The target is a DUF5615 domain-containing protein from Planctomycetota.

Target sequence: MRFIVDQPVSRKIARILRDAGHDAVHAAELGLATAADEGILDHASRDDRIIITQDADFGTLLAFSNRQYPSVILFRMTNGDPLVQGEILMSILDTVRPSLDAGAIVVIGDRMVRLRRLPIRKPRK

Starting nanobody sequence: QVQLQESGGGLVQAGGSLRLSCAASGTILGIYSTGWYRQAPGKERELVAGITPNGITIYADSVKGRFTISRDNAKNTVYLQMNSLKPEDTAVYYCAVRVYRYGGGIRLRDYWGQGTQVTVSS

The predicted pose of the binder on its target:
């Protein structure tokens, strides 16, 4: 799978993903360390990358943009240890992969992982 | 040989509850991620809930707060407790085990049950 790790997330997450055989880059490696969230969205969409972030505002931007892609993994954990974050991410990745491929937000919280299909603003039935 | 058998489906009125069971043989559910999926007519099969070997639970937002996945390792069985059922929950529900190898180039293999029908009437 292909990923871009947003600046606030540890570079160790990109390394863990690469060691597992994935194509993962950190935003700093692409000169995007100071890019606006919309710039990271556009890069990820153009380069077919899943965004990994800790910024809840990123999820809000996707909700209002009505986009199906890129998919996003959002860490919302009180424990910020990148080794713990990486272990949890690796444990769920195969389960959520079909949803990530189809367009989804995966939220890794303290009590559960939540999955929401994109685009978020689908009409209610 | 891995076999999964779902049970507990049926017809229920909106607002009602059902408990689905997935009993496994030929594998140990506590070693692999197990999930419940559903497919309504004309729709794609979707993940409803999952549980990892270390107990991490995954829920689709459409069922958040209404459905609970659990595992009983002694019975080698995974459950889906479905509360506050809605007509849009009507589907065939499948249990699946995703056999995977972390960090490898080894292909994943999915094992599926035959499915159990859940019908929620208004």
């Amino acid at each position: 799978m292909r990923f871009i790790v947003d600046q606030p997330v540890s570079r160790k997450i990109a390394r863990i993903l690469r060691d597992a055989g994935h194509d993962a880059v950190h935003a700093a490696e692409l000169g995007l360390a100071t890019a606006a969230d919309e710039g990271i969205l556009d890069h990820a969409s153009r380069d077919d990358r899943i965004i990994i972030t800790q910024d809840a505002d990123f999820g809000t931007l996707l909700a209002f943009s009505n986009r199906q892609y890129p998919s996003v993994i959002l860490f919302r954990m009180t424990n910020g240890d990148p080794l713990v974050q990486g272990e949890i991410l690796m444990s769920i990745l195969d389960t959520v992969r079909p949803s990530l491929d189809a367009g989804a937000i995966v939220v890794i919280g303290d009590r559960m992982v939540r999955l929401r299909r994109l685009p978020i603003r689908k009409p209610r039935k | 040989q891995v076999q999964l058998q779902e049970s507990g489906g049926g017809l229920v009125q909106a607002g009602g509850s059902l408990r689905l069971s997935c009993a496994a043989s030929g594998t140990i559910l506590g070693i692999y991620s197990t999930g419940w999926y559903r497919q309504a007519p004309g729709k794609e099969r979707e993940l409803v809930a999952g549980i990892t070997p270390n107990g991490i639970t995954i829920y689709a937002d459409s069922v958040k707060g209404r459905f609970t996945i659990s595992r009983d390792n002694a019975k080698n069985t995974v459950y889906l407790q479905m509360n506050s059922l809605k007509p849009e929950d009507t589907a065939v529900y499948y249990c699946a085990v995703r056999v995977y190898r972390y960090g490898g180039g080894i292909r994943l293999r999915d094992y599926w049950g035959q499915g159990t029908q859940v019908t929620v009437s208004s």

Every structure and binding effect described here is computed, and none has been measured.

We begin with the binder mutation Tyr59Ile, and predicted affinity goes up. Position 59 lies in CDR2, where its backbone hydrogen-bonds to the backbone of Val113 and Leu115 in a target strand. Tyrosine rests against target Met112. Isoleucine keeps all of this and also reaches target Arg114, so its branched side chain may fit the strand's surface better. Farther away, the backbone of binder Gly104 gains a hydrogen bond to target Arg97. This variant becomes the baseline, the design we build on and compare against.

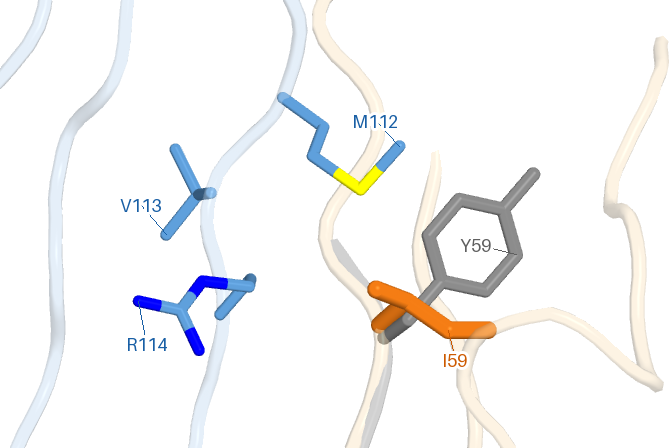
Tyr59Ile beside target Met112, Val113 and Arg114, with the old side chain in gray, the new one in orange and target residues in blue. The close-ups each come from a single predicted structure, whose polar contacts are dashed; only those that persist from model to model count as bonds in the text.

In our computational screen, Thr57Ala with Tyr100Phe is predicted to weaken binding. In CDR2, residue 57 keeps its backbone hydrogen bond to target Val113, and in CDR3, phenylalanine lies against target Asp94 as tyrosine does. Each mutation removes a hydroxyl group, but the contacts do not explain the loss or tell us which is responsible. The baseline stays.

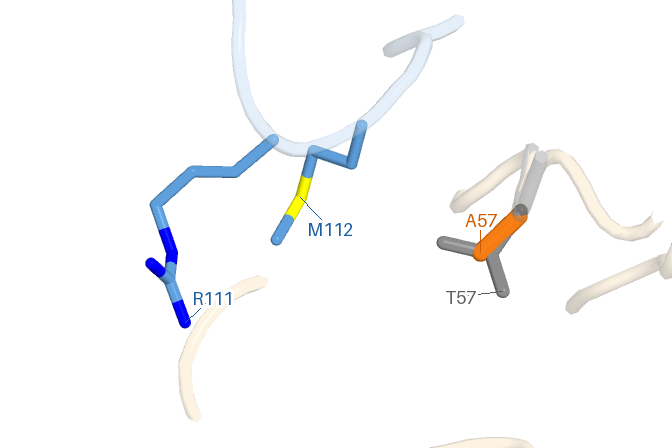
Thr57Ala, shown with target Arg111 and Met112.

Once Tyr100Ile is in place, the binder is expected to hold the target more loosely. Isoleucine still touches target Asp94, but the hydrogen bond from the backbone of binder Gly104 to target Arg97 disappears. Perhaps exchanging a flat ring for a branched side chain shifts the CDR3 loop. We keep the tyrosine.

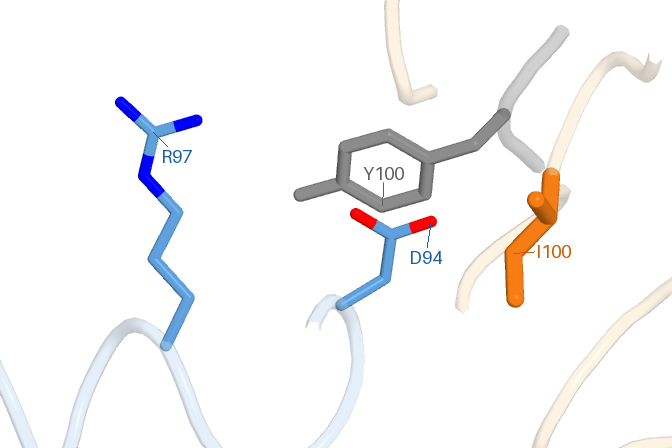
Tyr100Ile, shown with target Asp94 and Arg97.

With Ile59Ala introduced, the binder's predicted affinity falls. The backbone hydrogen bonds to target Val113 and Leu115 survive, but alanine is too short to reach target Met112 and Arg114. This suggests that the side chain adds something here beyond the backbone pairing, and Ile59 stays.

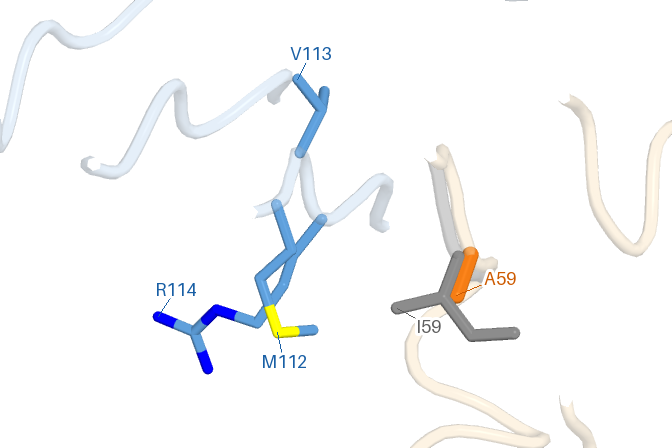
Ile59Ala beside target Met112, Val113 and Arg114.

In the variant carrying Thr57Asp and Ile58Gln, modelled recognition of the target is far poorer than in the baseline. Before the change, binder residue 57 pairs with the backbone of target Val113, while its CDR2 neighbor Ile58 nestles against target Ile92, Thr95 and Val113. The variant cannot be placed reliably on the target, so we have no new contacts to read. A polar amide in that largely nonpolar patch is a plausible cost, though the aspartate may also contribute. Neither mutation is kept.

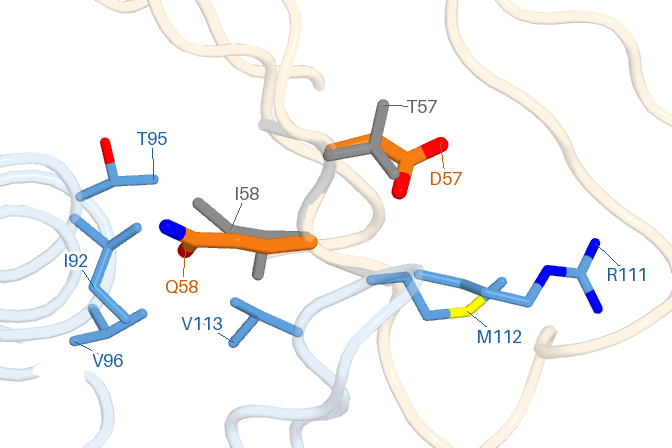
Ile58Gln and Thr57Asp laid onto the baseline's pose, with target Ile92, Thr95, Val96, Arg111, Met112 and Val113.

The binder is changed by Ser33Asp, Ile58Phe and Arg98Met. What follows for predicted binding is a large impairment. In the baseline, Ser33 of CDR1 grazes target Ser91 and Thr95, Ile58 sits between the target's helix and strand, and Arg98 of CDR3 leans on target Pro98. No dependable arrangement emerges for the variant. Phenylalanine may be too bulky at 58, but the accompanying charge changes prevent us from singling it out. We keep the baseline.

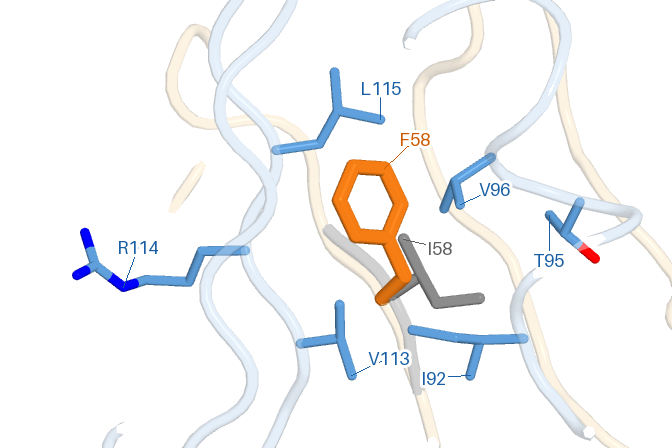
Ile58Phe overlaid on the baseline's pose, among target Ile92, Thr95, Val96, Val113, Arg114 and Leu115.

For Thr52Val with Thr57Met, the affinity prediction reads sharply up. Both CDR2 positions keep their partners: 52 lies against target Ile92, and 57 pairs with the backbone of target Val113. The new hydrogen bonds appear elsewhere, from binder Asn54 to target Ser91, from binder Arg98 to the backbone of target Asp94, and from binder Tyr100 to that same aspartate. The bond between binder Gly104 and target Arg97 is lost.

Valine has threonine's shape with a methyl in place of the hydroxyl, which may suit the nonpolar Ile92 and help seat the binder on the target helix. Still, we cannot divide the credit between the mutations. Both enter the baseline.

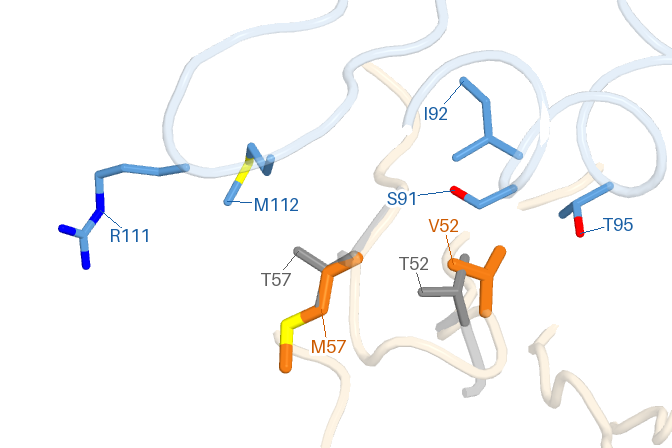
Thr52Val and Thr57Met, with target Ser91, Ile92, Thr95, Arg111 and Met112.

In our screen, Ser33Phe is predicted to weaken binding greatly. Serine only brushes target Thr95, whereas phenylalanine settles against it. Meanwhile, binder Arg107 in CDR3 loses its salt bridge to target Asp94. One reading is that, in this setting, making room for the ring disturbs CDR3 and costs more than the new contact returns. The baseline is unchanged.

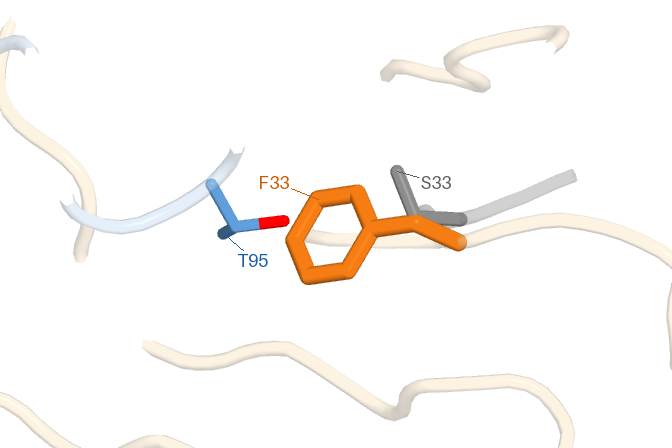
Ser33Phe beside target Thr95.

Once Val52Thr, Ile56Thr and Met57Leu are made in CDR2, the binder is expected to hold the target far more loosely. Binder Val52 and Ile56 rest on target Ile92 and Ile88 respectively, while the threonines merely skim the surface around target Ser91 and Ile92. Leucine preserves the backbone bond at 57. The hydrogen bonds from binder Asn54, Arg98 and Tyr100 all vanish, which is consistent with nonpolar packing holding those polar partners in position. We set this variant aside.

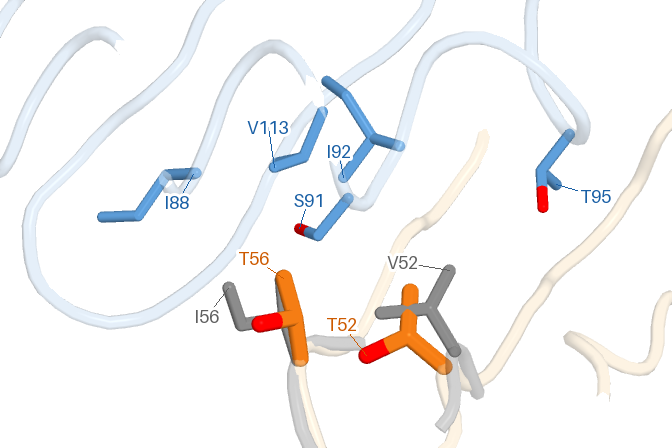
Ile56Thr and Val52Thr, with target Ile88, Ser91, Ile92, Thr95 and Val113.

With Leu29Asn, Ser33Phe and Arg107Pro introduced, computed affinity rises. Position 29 in CDR1 has no lasting contact with the target before or after. Binder Phe33 again lies on target Thr95, and proline at 107 trades the salt bridge with target Asp94 for a glancing touch. Binder Ile59 loses its contact with target Arg114, and binder Arg98 its hydrogen bond to the Asp94 backbone.

Notice that the phenylalanine that is so costly alone is now part of an improvement. Proline may reshape CDR3 so that the ring fits, although the contacts do not explain the gain and Asn29 could matter too. All three mutations join the baseline.

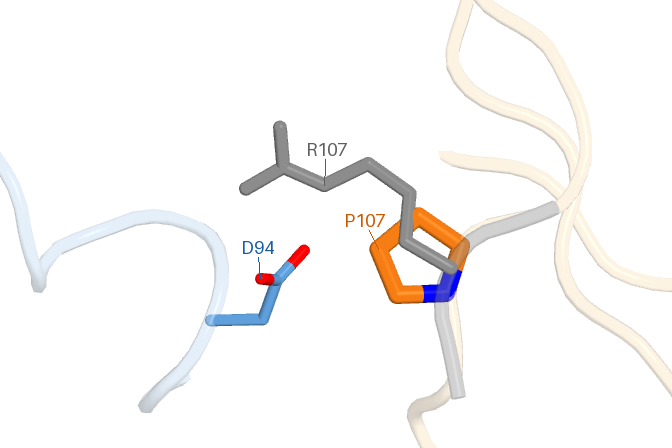
Arg107Pro beside target Asp94.

In the variant with Phe33Ile and Ile56Thr, predicted recognition is far poorer than in the baseline. Residue 33 loses touch with target Thr95, and residue 56 moves from target Ile88 to Ile92. Binder Leu47 and Ile58 both come away from target Leu115. Binder Arg98 exchanges the salt bridge it now makes with target Asp94 for packing and a backbone hydrogen bond, and binder Val52 picks up target Ser91. The smaller side chains seem to let the interface slip into a less favorable fit, and we keep neither.

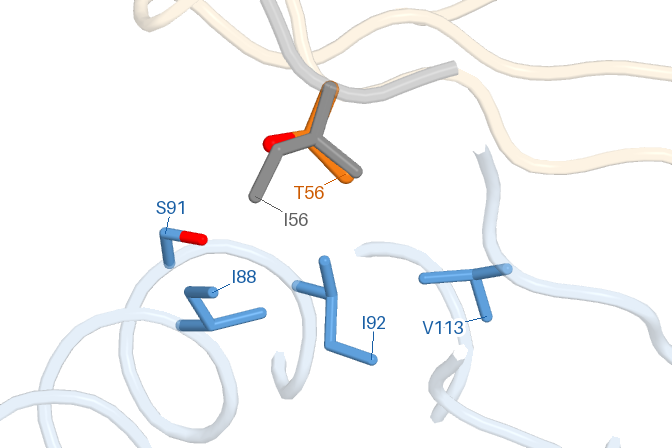
Ile56Thr among target Ile88, Ser91, Ile92 and Val113.

The binder is changed by Phe33Asp and Met57Leu. What follows in the model is a severe impairment of binding. Aspartate hydrogen-bonds to target Thr95 in place of the ring's packing, residue 57 keeps its backbone bond, and binder Ile59 regains target Arg114. However, target Asp94 loses its salt bridge with binder Arg98 and its hydrogen bond with binder Tyr100, and binder Leu47 leaves target Leu115. The new hydrogen bond apparently cannot repay those losses. The baseline stands.

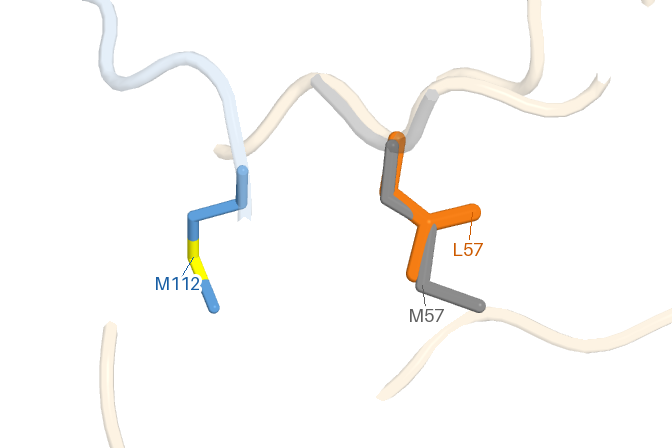
Met57Leu beside target Met112.

For Phe33Trp, Val52Ile and Arg98Asn together, the affinity prediction reads sharply down. In the baseline, these positions meet target Thr95, Ile92 and Asp94 respectively, but the variant has no trustworthy bound structure. The larger side chains may crowd the helix, and neutral asparagine cannot form arginine's salt bridge. We cannot separate these possibilities, and none of the mutations goes forward.

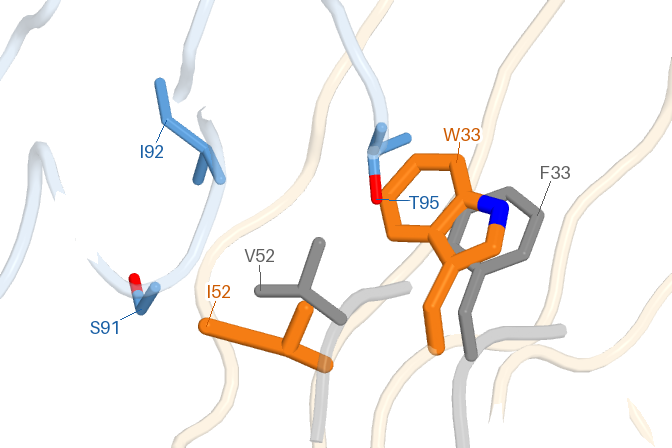
Val52Ile and Phe33Trp, with target Ser91, Ile92 and Thr95.

Our screen predicts that Ile58Phe with Arg98Tyr weakens binding greatly. By now, binder Ile58 is surrounded by target Ile92, Thr95, Val96, Val113 and Leu115, while binder Arg98 pairs with the charge of target Asp94. The variant's position on the target is uncertain. We can only infer that a rigid ring fits poorly at 58, that losing the positive charge hurts, or both. We stay with the baseline.

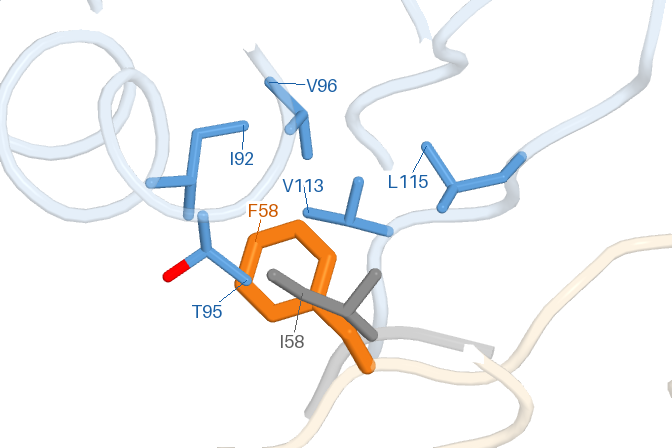
Ile58Phe laid onto the baseline's pose, with target Ile92, Thr95, Val96, Val113 and Leu115.

Once Val52Glu is in place, the binder is predicted to bind more loosely. Glutamate still touches target Ile92 and adds a hydrogen bond to target Thr95, while binder Met57 gains a backbone bond to target Arg111. Binder Arg98 also bonds to Thr95, but gives up its salt bridge to target Asp94, and binder Tyr100 loses its hydrogen bond there. The added negative charge may draw the arginine away from a more useful partner. Valine stays.

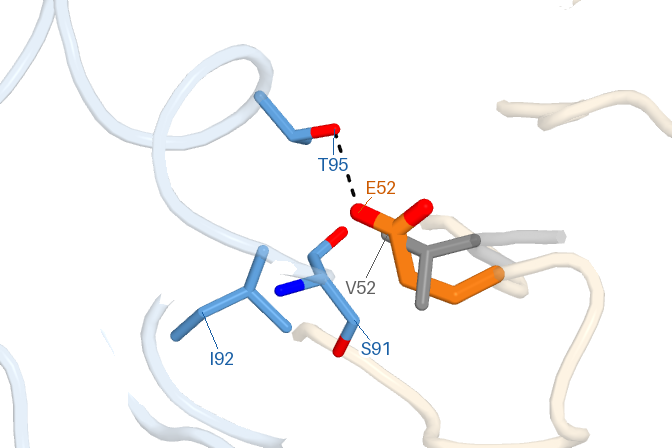
Val52Glu beside target Ser91, Ile92 and Thr95.

With Pro107Glu introduced, computed affinity falls steeply. Proline lightly touches target Asp94, and glutamate finds no stable partner. Binder Arg98 loses its salt bridge to Asp94, and binder Tyr100 loses both its hydrogen bond and its packing there. New contacts from binder Tyr32 to target Ser91 and Asp94, and from binder Met57 to target Arg111, do not compensate. Repulsion between glutamate and aspartate plausibly pushes CDR3 away, and we retain the proline.

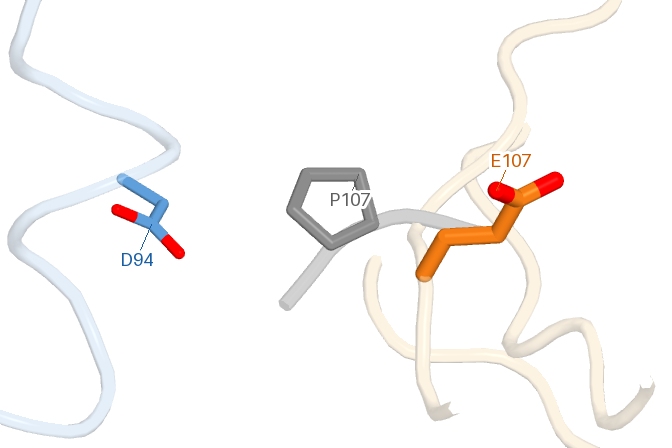
Pro107Glu, shown with target Asp94.

In the variant with Phe33Leu, Ile58Phe and Gly105Asn, modelled recognition is far poorer than in the baseline. The mutations replace the ring on target Thr95, the isoleucine between helix and strand, and a CDR3 glycine that skims target Asp94. No reliable complex is predicted. Every variant containing Ile58Phe shares that result, which casts suspicion on it, although it is never tested alone. These mutations are dropped.

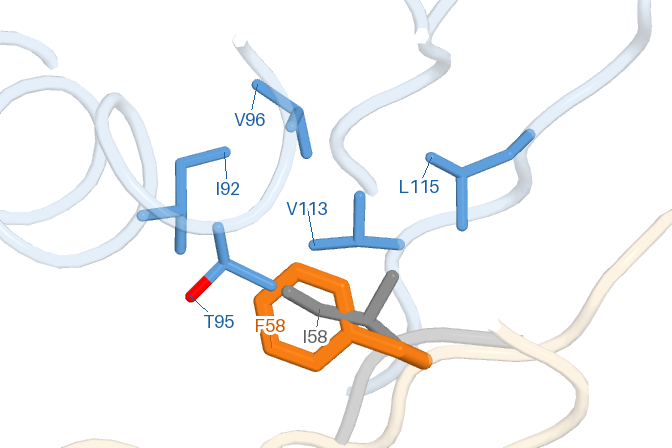
Ile58Phe superimposed on the baseline's pose, among target Ile92, Thr95, Val96, Val113 and Leu115.

The best design overall therefore carries Leu29Asn, Ser33Phe, Thr52Val, Thr57Met, Tyr59Ile and Arg107Pro. It is predicted to bind far better than the starting nanobody, and its interface is modelled with confidence.

Final sequence: QVQLQESGGGLVQAGGSLRLSCAASGTINGIYFTGWYRQAPGKERELVAGIVPNGIMIIADSVKGRFTISRDNAKNTVYLQMNSLKPEDTAVYYCAVRVYRYGGGIPLRDYWGQGTQVTVSS

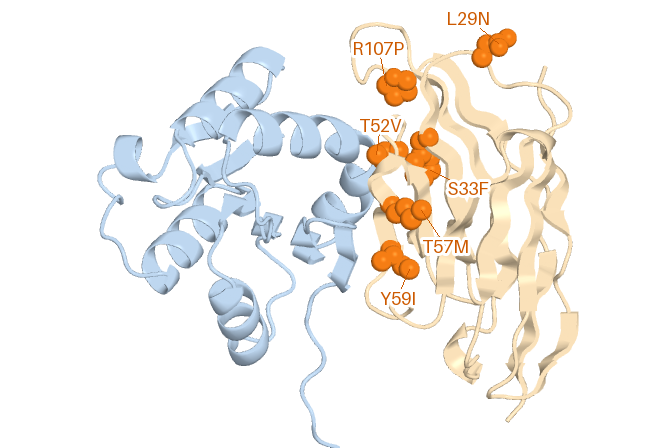
The whole final complex, with the target in pale blue, the binder in pale orange and the side chains that differ from the start as orange spheres.

So what does this target want from a binder? Along its strand, the predictions favor backbone pairing, from binder residues 57, 59 and 61 to target Val113 and Leu115. Isoleucine at 59 does better than tyrosine or alanine, while methionine at 57 is supported only together with Val52. The binder's framework contributes too, though it is never varied: Asp61 forms salt bridges with target Arg114 and Arg116, Lys64 rests on Arg114, and Leu47 on Leu115.

Against the target's helix, the predictions favor branched, nonpolar side chains in CDR2. Binder Val52 covers target Ile92, binder Ile56 covers target Ile88, and binder Ile58 spans helix and strand. Beside them, binder Asn54 hydrogen-bonds to target Ser91. Phenylalanine at 33 covers target Thr95, but is favored only in the company of Asn29 and Pro107. For target Asp94, the preferred arrangement has a positive charge at binder position 98 and a tyrosine at 100.

The predictions argue against acidic residues at binder positions 52 and 107, and against trimming 59 to alanine. From combined mutations, and so less certainly, they also discourage aspartate at 33, threonine at 56, a polar or aromatic residue at 58, and replacing Arg98. They favor preserving the nonpolar fit and the hold on target Asp94 over adding hydrogen bonds at their expense.